Interviewer: The target is a DUF493 domain-containing protein from unclassified Flavobacteriaceae.

Target sequence: MSLNANNDEFYSRFHEQLKKSQSWPGKYMFKFILKSNHTDINKLKDFFKKFKKKISIRSSSKENYISITITVSLISSQDVILTYKKVSKIKGIIMI

Starting nanobody: QVQLVESGGSLVQPGGSLRLSCAASGRISSKDFLGWFRQAPGKEREFVAAISSEYLMPNYADSAKGRFTLSRDNTKNTVYLQMNSLKPDDTAVYYCAAFDLDYQDDLEGFSIYWGQGTQVTVSS

Predicted starting complex, target first:
């Protein structure tokens, strides 16, 4: 038996933590790590194209990885959960 | 800086199980990731599984989902990879990795620290 990002038990616990950790509406900082390629980076940005956001990108110094930070204004904590579920479908993505 | 020590790699038969461990020492921030990558002969190093220290959010590559379980003991700075239902395609050197995401200046890149690797061979 394993746990992963699509596990309903994890997301339920995480959602309760989000409700307690900050007020809503509010800003949430997503941070992702993936291999640097234009297609996957653009896929990730497209999930956020309709949101008011700030994006910061950092590259690994020796490897072909990037860290992408996306700070988004969201109405509810449920929006965070839904966003993680959608983004998790990008192969090789690491969600913080 | 971070030092990583892997253990647990072995030769196993298809369908078998292994438990890998990686002990991290040095400075680990609450935003660092610890996890596993692997590299089969002639292939690029690929992501397997990682877990954050803050939310314990698990991340699994498609090849690992349903078969591998990652866990983290923050008090020991150790991550474990329980691998079940192993297949010949899982044969690889497994590397522990720590992603240092605490960048200090405007132009910095981030660092990935790698362990020495532990060989997993799945063969009858």
């Amino acid at each position: 038996m394993s746990l992963n990002a699509n596990n309903d038990e994890f997301y339920s616990r995480f959602h309760e933590q989000l409700k307690k950790s900050q007020s809503w509406p509010g800003k949430y900082m997503f941070k992702f790590i993936l291999k640097s390629n234009h297609t996957d980076i653009n896929k990730l940005k497209d999930f956020f194209k309709k949101f008011k956001k700030k994006i910061s990108i950092r590259s690994s110094s020796k490897e072909n990885y990037i860290s992408i930070t996306i700070t988004v204004s969201l109405i509810s904590s449920q929006d965070v959960i839904l966003t993680y579920k959608k983004v998790s479908k990008i192969k090789g993505i690491i969600m913080i | 800086q971070v030092q990583l020590v892997e253990s647990g790699g072995s030769l196993v038969q298809p369908g078998g199980s292994l438990r890998l461990s990686c002990a991290a020492s040095g400075r680990i921030s609450s935003k660092d990731f610890l996890g596993w990558f692997r590299q089969a002969p002639g292939k690029e190093r690929e992501f397997v599984a990682a877990i954050s220290s803050e939310y314990l959010m698990p991340n699994y590559a498609d090849s690992a989902k349903g078969r591998f379980t990652l866990s983290r003991d923050n008090t020991k700075n150790t991550v474990y990879l329980q691998m079940n239902s192993l297949k010949p395609d899982d044969t690889a050197v497994y590397y522990c990795a720590a992603f240092d995401l605490d960048y200090q200046d405007d132009l910095e890149g981030f660092s990935i620290y790698w362990g020495q690797g532990t060989q997993v061979t799945v063969s009858s």

Designer: Every structure and every effect on binding here comes from a computer model's assessment of the interface, not from measurement.

Interviewer: Numbering sequentially along each chain, the first trial is Glu54Arg, in the binder's CDR2. Does it reduce the predicted affinity?

Designer: No, it leaves it about as is. Glu54 has no consistent partner, while arginine hydrogen-bonds to the backbone of target Met29. Binder Tyr55 also gains contact with target Ile96, but binder Tyr103 loses its hydrogen bond to target Lys31. These may cancel out. The starting design remains our reference, the best so far, on which each change is made.

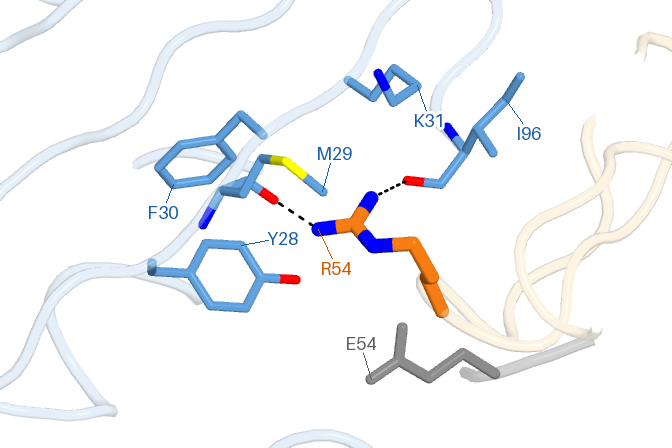
Glu54Arg near target Tyr28, Met29 and Lys31, with the old binder laid onto the new pose, the old side chain gray, the new one orange and target residues blue. These views use one predicted model apiece and draw its polar contacts as dashes; some don't hold up in repeat predictions, and the text doesn't count them.

Interviewer: Is Leu56Asn, also in CDR2, bad news for binding?

Designer: No, the prediction is neutral. Leucine only grazes Phe10 and Arg13 on a target helix, and asparagine grazes just Phe10, so there seems little direct contact to lose. Binder Tyr103 lets go of target Lys31 and Arg58 without evident cost.

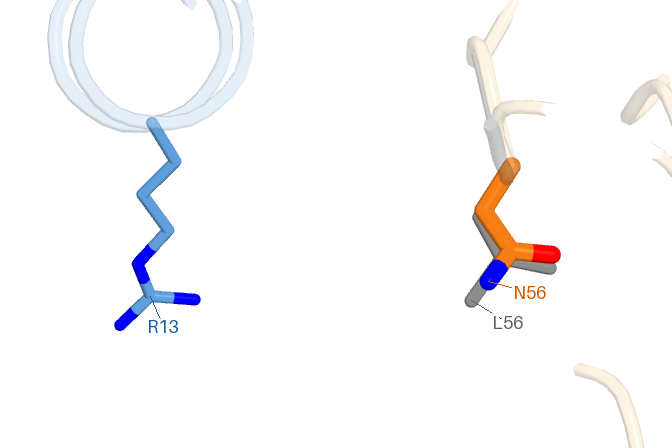
Leu56Asn beside target Arg13.

Interviewer: Is binding gained or reduced with Asn59Leu, further along CDR2?

Designer: Greatly reduced, in the prediction. Asn59 lies against Ile94 and Met95 in the target's C-terminal tail and hydrogen-bonds to the Met95 backbone. Leucine is similar in size, but its side chain cannot make that bond. That is a plausible cause, though the variant has no reliable modelled pose to inspect.

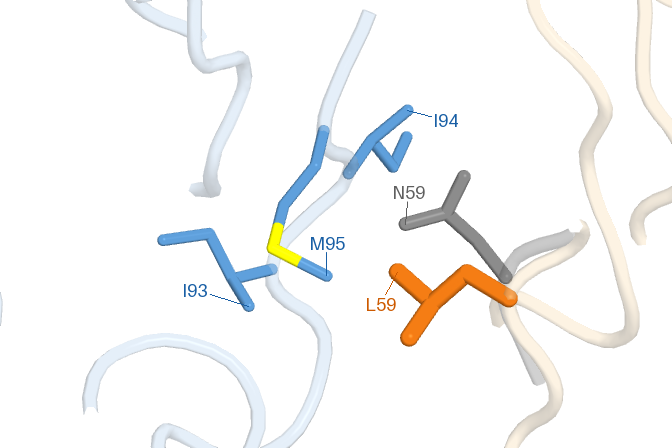
Asn59Leu with target Ile93, Ile94 and Met95.

Interviewer: Does Ile112Leu, in CDR3, lower the affinity?

Designer: Yes, the computed affinity falls sharply. Ile112 rests on the target's Ser60, Glu63 and Tyr65, and with leucine the complex can't be placed with confidence. The two are isomers that branch at different carbons, so I'd infer that shape matters here beyond hydrophobicity.

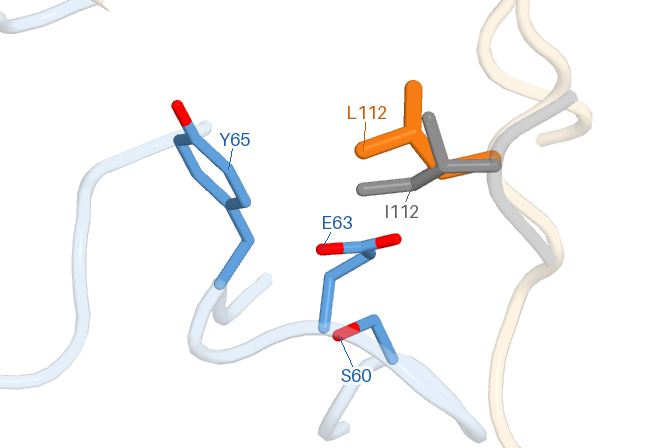
Ile112Leu with target Ser60, Glu63 and Tyr65.

Interviewer: Back in CDR2, does Leu56Ile spell trouble?

Designer: Yes, predicted binding suffers. Isoleucine brushes target Phe10 much as leucine does, but next door, binder Met57 loses its packing on target Met95. Since asparagine is tolerated at 56, the cost may be indirect, with branching close to the backbone disturbing the neighbor.

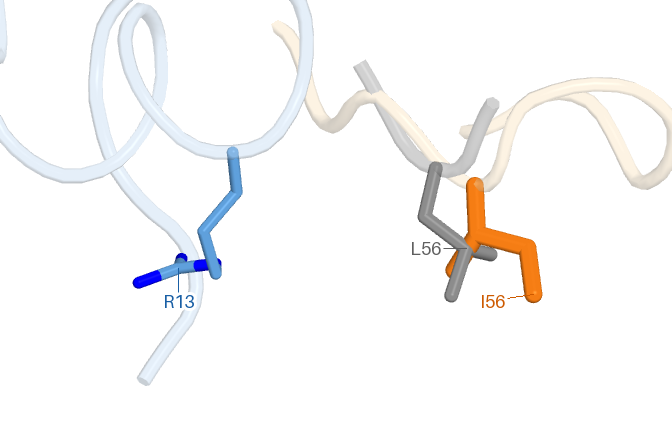
Leu56Ile beside target Arg13.

Interviewer: And that neighbor: is binding gained or reduced with Met57Trp?

Designer: Reduced, by the model's account. Met57 sits in a hydrophobic patch formed by the target's Phe10, Phe14, Tyr84 and Met95. Tryptophan keeps those contacts and adds Tyr11 and Ile96, while binder Asp106 gains a salt bridge to target Arg58. The contacts don't explain the drop, though a large, rigid ring may touch more and still fit less comfortably.

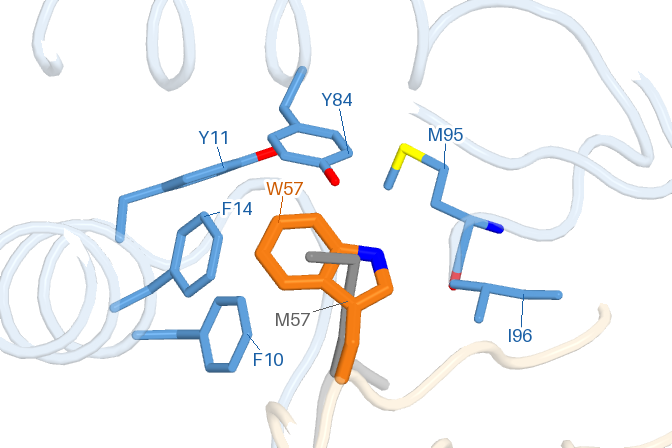
Met57Trp among target Phe10, Tyr11, Phe14, Tyr84, Met95 and Ile96.

Interviewer: Does Tyr55Gly, in the same loop, reduce affinity?

Designer: Yes, it is predicted to. Tyr55 packs against target Phe14, and glycine makes no lasting contact. Binder Leu56 takes up contact with Phe14, binder Met57 trades target Met95 for Tyr11, and Asp106 again pairs with target Arg58, while Tyr103 loses its bond to target Lys31. Apparently this reshuffling can't replace the ring, and glycine may also loosen the loop.

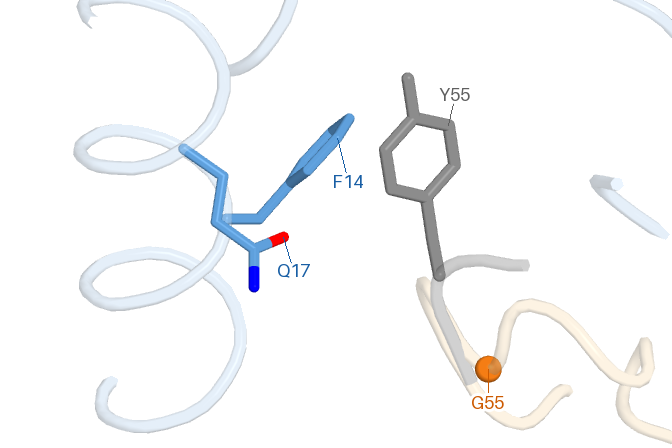
Tyr55Gly with target Phe14 and Gln17.

Interviewer: Is Leu56Lys bad news?

Designer: Yes, modelled binding weakens. Lysine gives up even leucine's light touch on the target, and binder Met57 comes away from target Phe14, Tyr84 and Met95, although the Asp106 salt bridge appears. A positive charge near target Arg13 may be unwelcome. Both lysine and isoleucine at 56 cost Met57 some packing, whereas asparagine doesn't, which suggests this position matters through its neighbor.

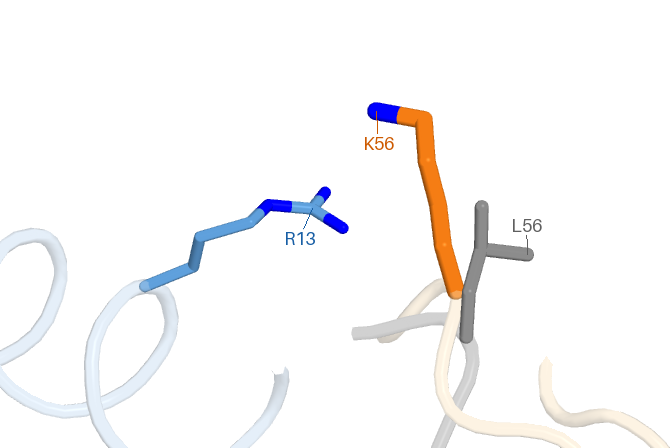
Leu56Lys beside target Arg13.

Interviewer: Is binding gained or reduced with Met57Tyr?

Designer: The prediction is a large reduction, with no dependable pose. Methionine can flex to fit among target Phe10, Phe14, Tyr84 and Met95, while tyrosine brings a stiff ring and a polar hydroxyl. Together with tryptophan, it suggests the patch dislikes big aromatics, but I can't see why tyrosine fares worse.

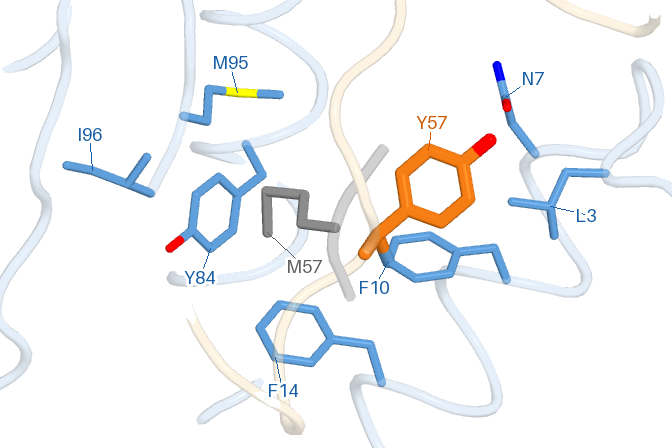
Met57Tyr with target residues including Phe10, Phe14, Tyr84 and Met95.

Interviewer: Over in CDR3, does Glu108Tyr cost any affinity?

Designer: No, the computed affinity stays about level. Glutamate only skims target Arg58, and tyrosine only skims target Ser61. The position seems too peripheral for either a charge or a ring to count for much.

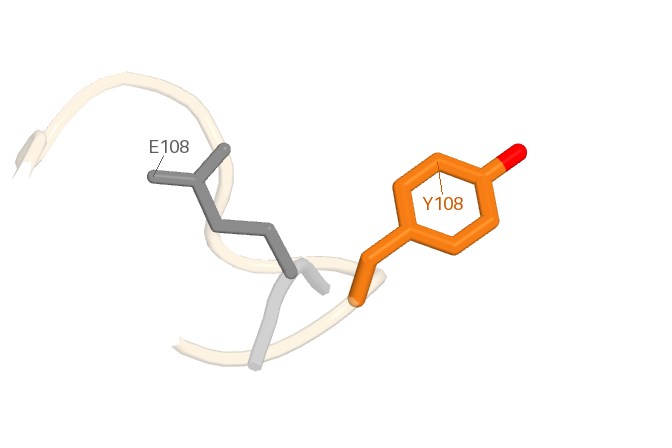
Glu108Tyr, with no target residue close enough to be drawn.

Interviewer: Is Leu101Arg, also in CDR3, bad for binding?

Designer: Yes, binding is expected to suffer. Leu101 lies on Lys31 and Ile33 of a target strand. Arginine keeps Lys31, loses Ile33, and reaches Ile96 and the Met29 backbone, but the whole pose shifts. Binder Phe99 and Trp114 gain some packing, while Tyr103 loses its bond to target Lys31, Phe110 its backbone bond to target Ser61, and Ile112 its contact with target Ser60. A long, positive side chain beside a lysine probably suits this spot less than compact leucine.

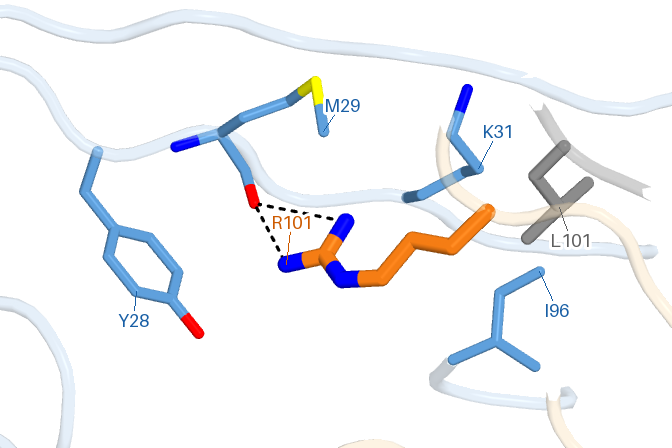
Leu101Arg near target Met29, Lys31 and Ile96, with the old binder laid onto the new pose.

Interviewer: Is binding gained or reduced with Met57Ile?

Designer: Gained, in the prediction. Isoleucine retains target Phe10, Phe14, Tyr84 and Met95 and adds Ile96. Binder Tyr55 now packs against target Leu18, and Asp106 forms its salt bridge with target Arg58. Tryptophan also brings the Ile96 contact and that bridge, so the likelier advantage is a compact aliphatic shape that fits the patch. Met57Ile is carried forward as the new reference.

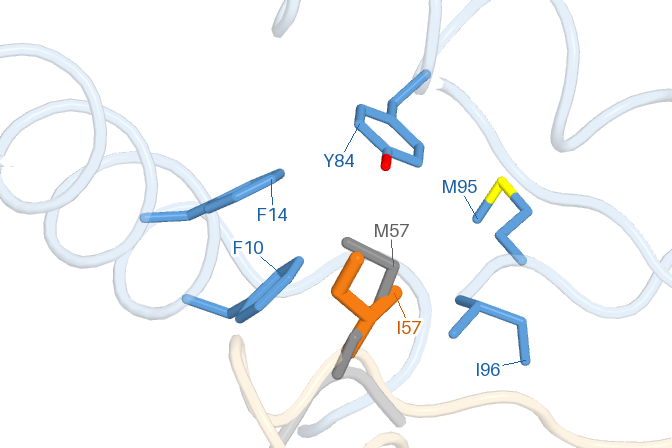
Met57Ile among target Phe10, Phe14, Tyr84, Met95 and Ile96.

Interviewer: On that reference, does Phe99Met in CDR3 reduce affinity?

Designer: No, the predicted affinity is much the same. Phenylalanine contacts target Ile33 and Tyr65, and methionine holds only Ile33. A hydrophobic side chain against Ile33 appears to be enough, without a ring. The reference keeps Phe99.

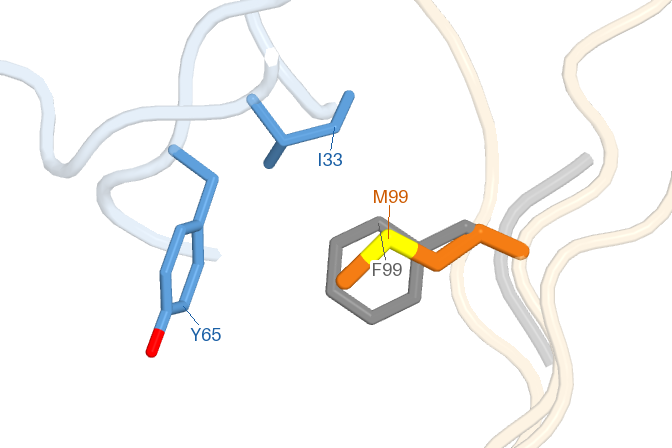
Phe99Met with target Ile33 and Tyr65.

Interviewer: Is Pro58Ile, in CDR2, bad news?

Designer: No, it's neutral news from the model. Proline rests against target Phe10, while isoleucine makes only glancing contact with Leu3, Asn4 and Ala5 near the target's N-terminus. Binder Tyr55 picks up target Tyr28, which may compensate. Proline's rigidity doesn't look essential, but with no gain, it stays.

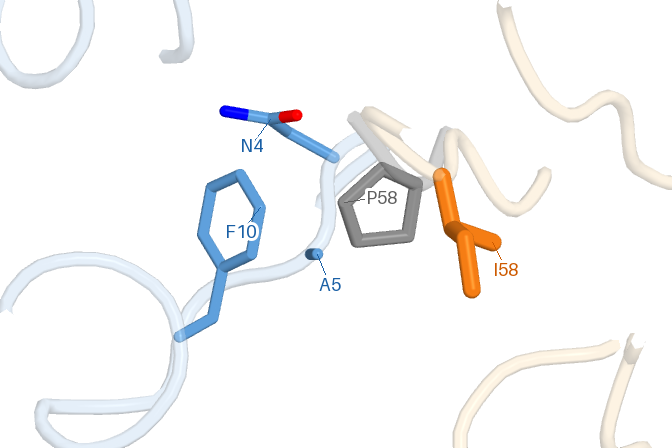
Pro58Ile with target Asn4, Ala5 and Phe10.

Interviewer: Is binding gained or reduced with Phe110Leu, in CDR3?

Designer: Reduced, as computed. Phe110 spreads across the target's Arg58, Ser59, Ser60, Tyr65, Ile66 and Ser67, and its backbone hydrogen-bonds to Ser59 and Ser61. Leucine keeps most of the packing but loses Arg58 and those bonds, and the Asp106 salt bridge goes too. New contacts elsewhere, such as binder Ile51 with target Leu3, don't make up for it. The broad ring probably seats CDR3 so that its backbone can pair with the target's.

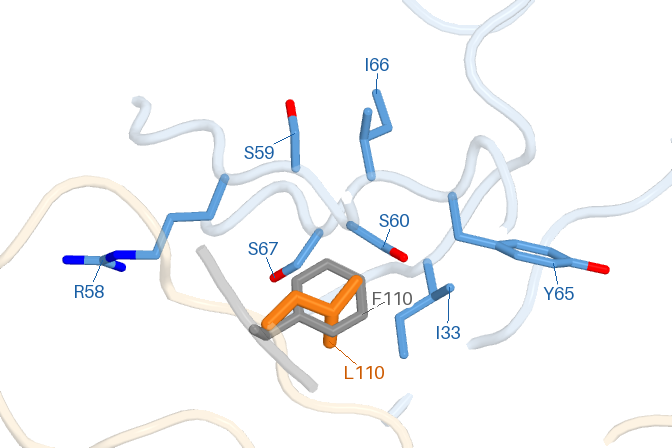
Phe110Leu with target residues including Arg58, Ser59, Ser60, Tyr65 and Ser67.

Interviewer: Does Asn59Phe reduce the affinity?

Designer: Yes, the model says it does. Phenylalanine still touches target Met95, but the hydrogen bond to its backbone and the Ile94 contact are gone. Binder Ser52 also loses target Ile96, and Ile57 loses target Tyr84 and Met95. Both hydrophobic replacements at 59 score below asparagine, which points to its amide as an anchor on the target's tail.

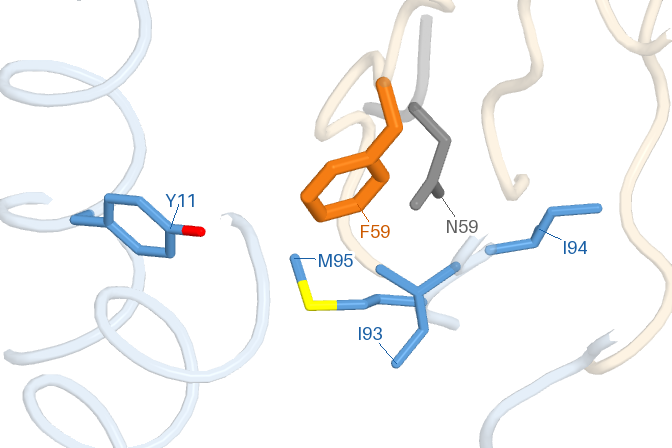
Asn59Phe with target Tyr11, Ile93, Ile94 and Met95.

Interviewer: Is Leu101Tyr bad news for binding?

Designer: Yes, predicted binding suffers badly. Tyrosine keeps leucine's contacts in this reference, target Lys31, Ile33 and Ile96, and even hydrogen-bonds to target Ser67. But binder Ile57 loses target Ile96, Phe99 loses target Tyr65, and Phe110 loses its backbone bond to target Ser59. As with arginine, I suspect a larger side chain unseats the surrounding interface, which a new hydrogen bond can't repay.

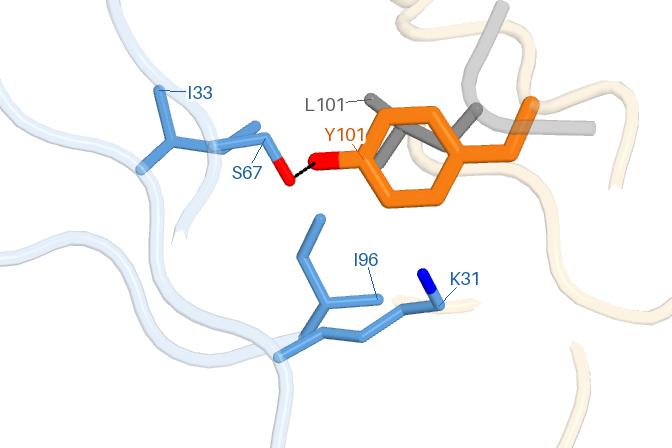
Leu101Tyr with target Lys31, Ile33, Ser67 and Ile96.

Interviewer: In CDR1, is binding gained or reduced with Phe33Leu?

Designer: Gained, according to the prediction. Both side chains pack against target Ile94 and Ile96, so the contacts alone don't explain it. The smaller leucine may nestle more easily against those branched side chains. Phe33Leu joins Met57Ile in the reference.

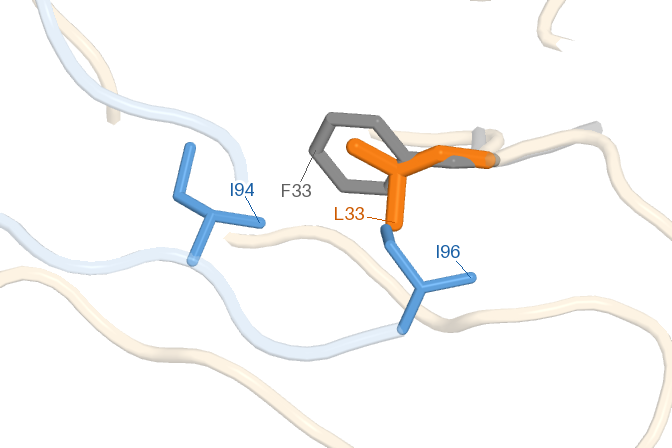
Phe33Leu with target Ile94 and Ile96.

Interviewer: Does Glu54Arg reduce the affinity of this reference?

Designer: No, the expected affinity again stays about the same. Here Glu54 has a backbone hydrogen bond with target Gln17. Arginine instead bonds to target Tyr28 and the backbones of Met29 and Ile96. Such bonds may be worth little more than the ones to water they replace. Glu54 stays.

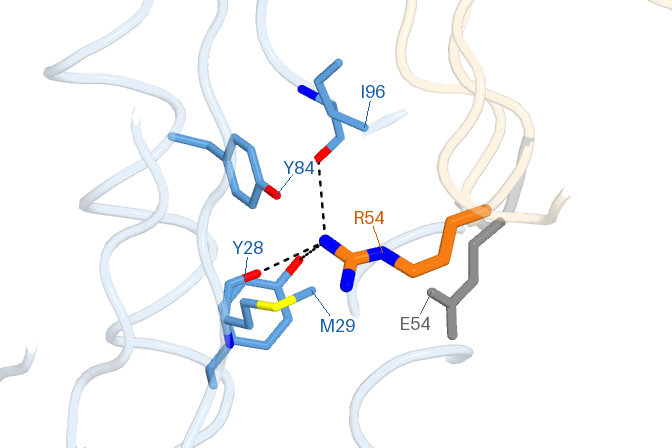
Glu54Arg with target Tyr28, Met29, Tyr84 and Ile96.

Interviewer: Which design comes out best overall?

Designer: The one carrying Phe33Leu/Met57Ile. Its modelled interface is confident, and its predicted binding is far better than the starting design's.

Final nanobody: QVQLVESGGSLVQPGGSLRLSCAASGRISSKDLLGWFRQAPGKEREFVAAISSEYLIPNYADSAKGRFTLSRDNTKNTVYLQMNSLKPDDTAVYYCAAFDLDYQDDLEGFSIYWGQGTQVTVSS

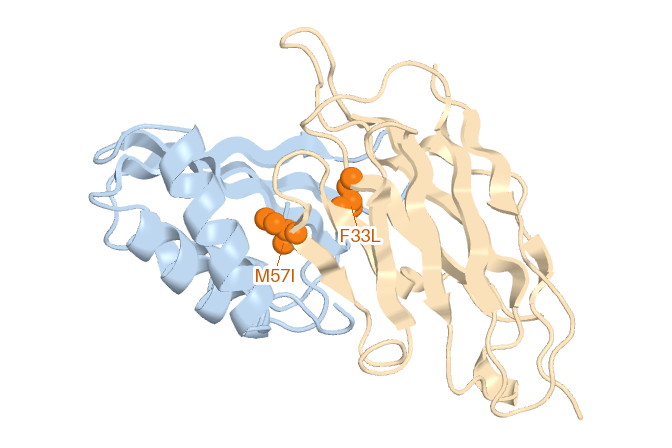
The whole final complex, with the target pale blue, the binder pale orange and the Phe33Leu/Met57Ile side chains as orange spheres.

Interviewer: So what does this target want from a binder?

Designer: The predictions favor a close fit in two regions. One is the hydrophobic surface of target Phe10, Phe14 and Tyr84, together with the tail from Ile94 to Ile96. There they favor compact aliphatic side chains on the binder, isoleucine at 57 and leucine at 33, along with Tyr55 against the helix and Asn59 bonding to the Met95 backbone.

The other is the target's strands and the loop around Ser60, met by CDR3. There they favor leucine at binder position 101 against target Lys31 and Ile33, phenylalanine at 110 with its backbone bonds intact, and isoleucine at 112 against target Tyr65. Binder positions 54, 58, 99 and 108 tolerate the replacements tried, without benefit.

The predictions argue against large aromatics at 57, arginine or tyrosine at 101, hydrophobic replacements at 59, glycine at 55, leucine at 110 or 112, and isoleucine or lysine at 56. Above all, they favor side chains that fit while leaving their neighbors seated over ones that simply reach more of the target.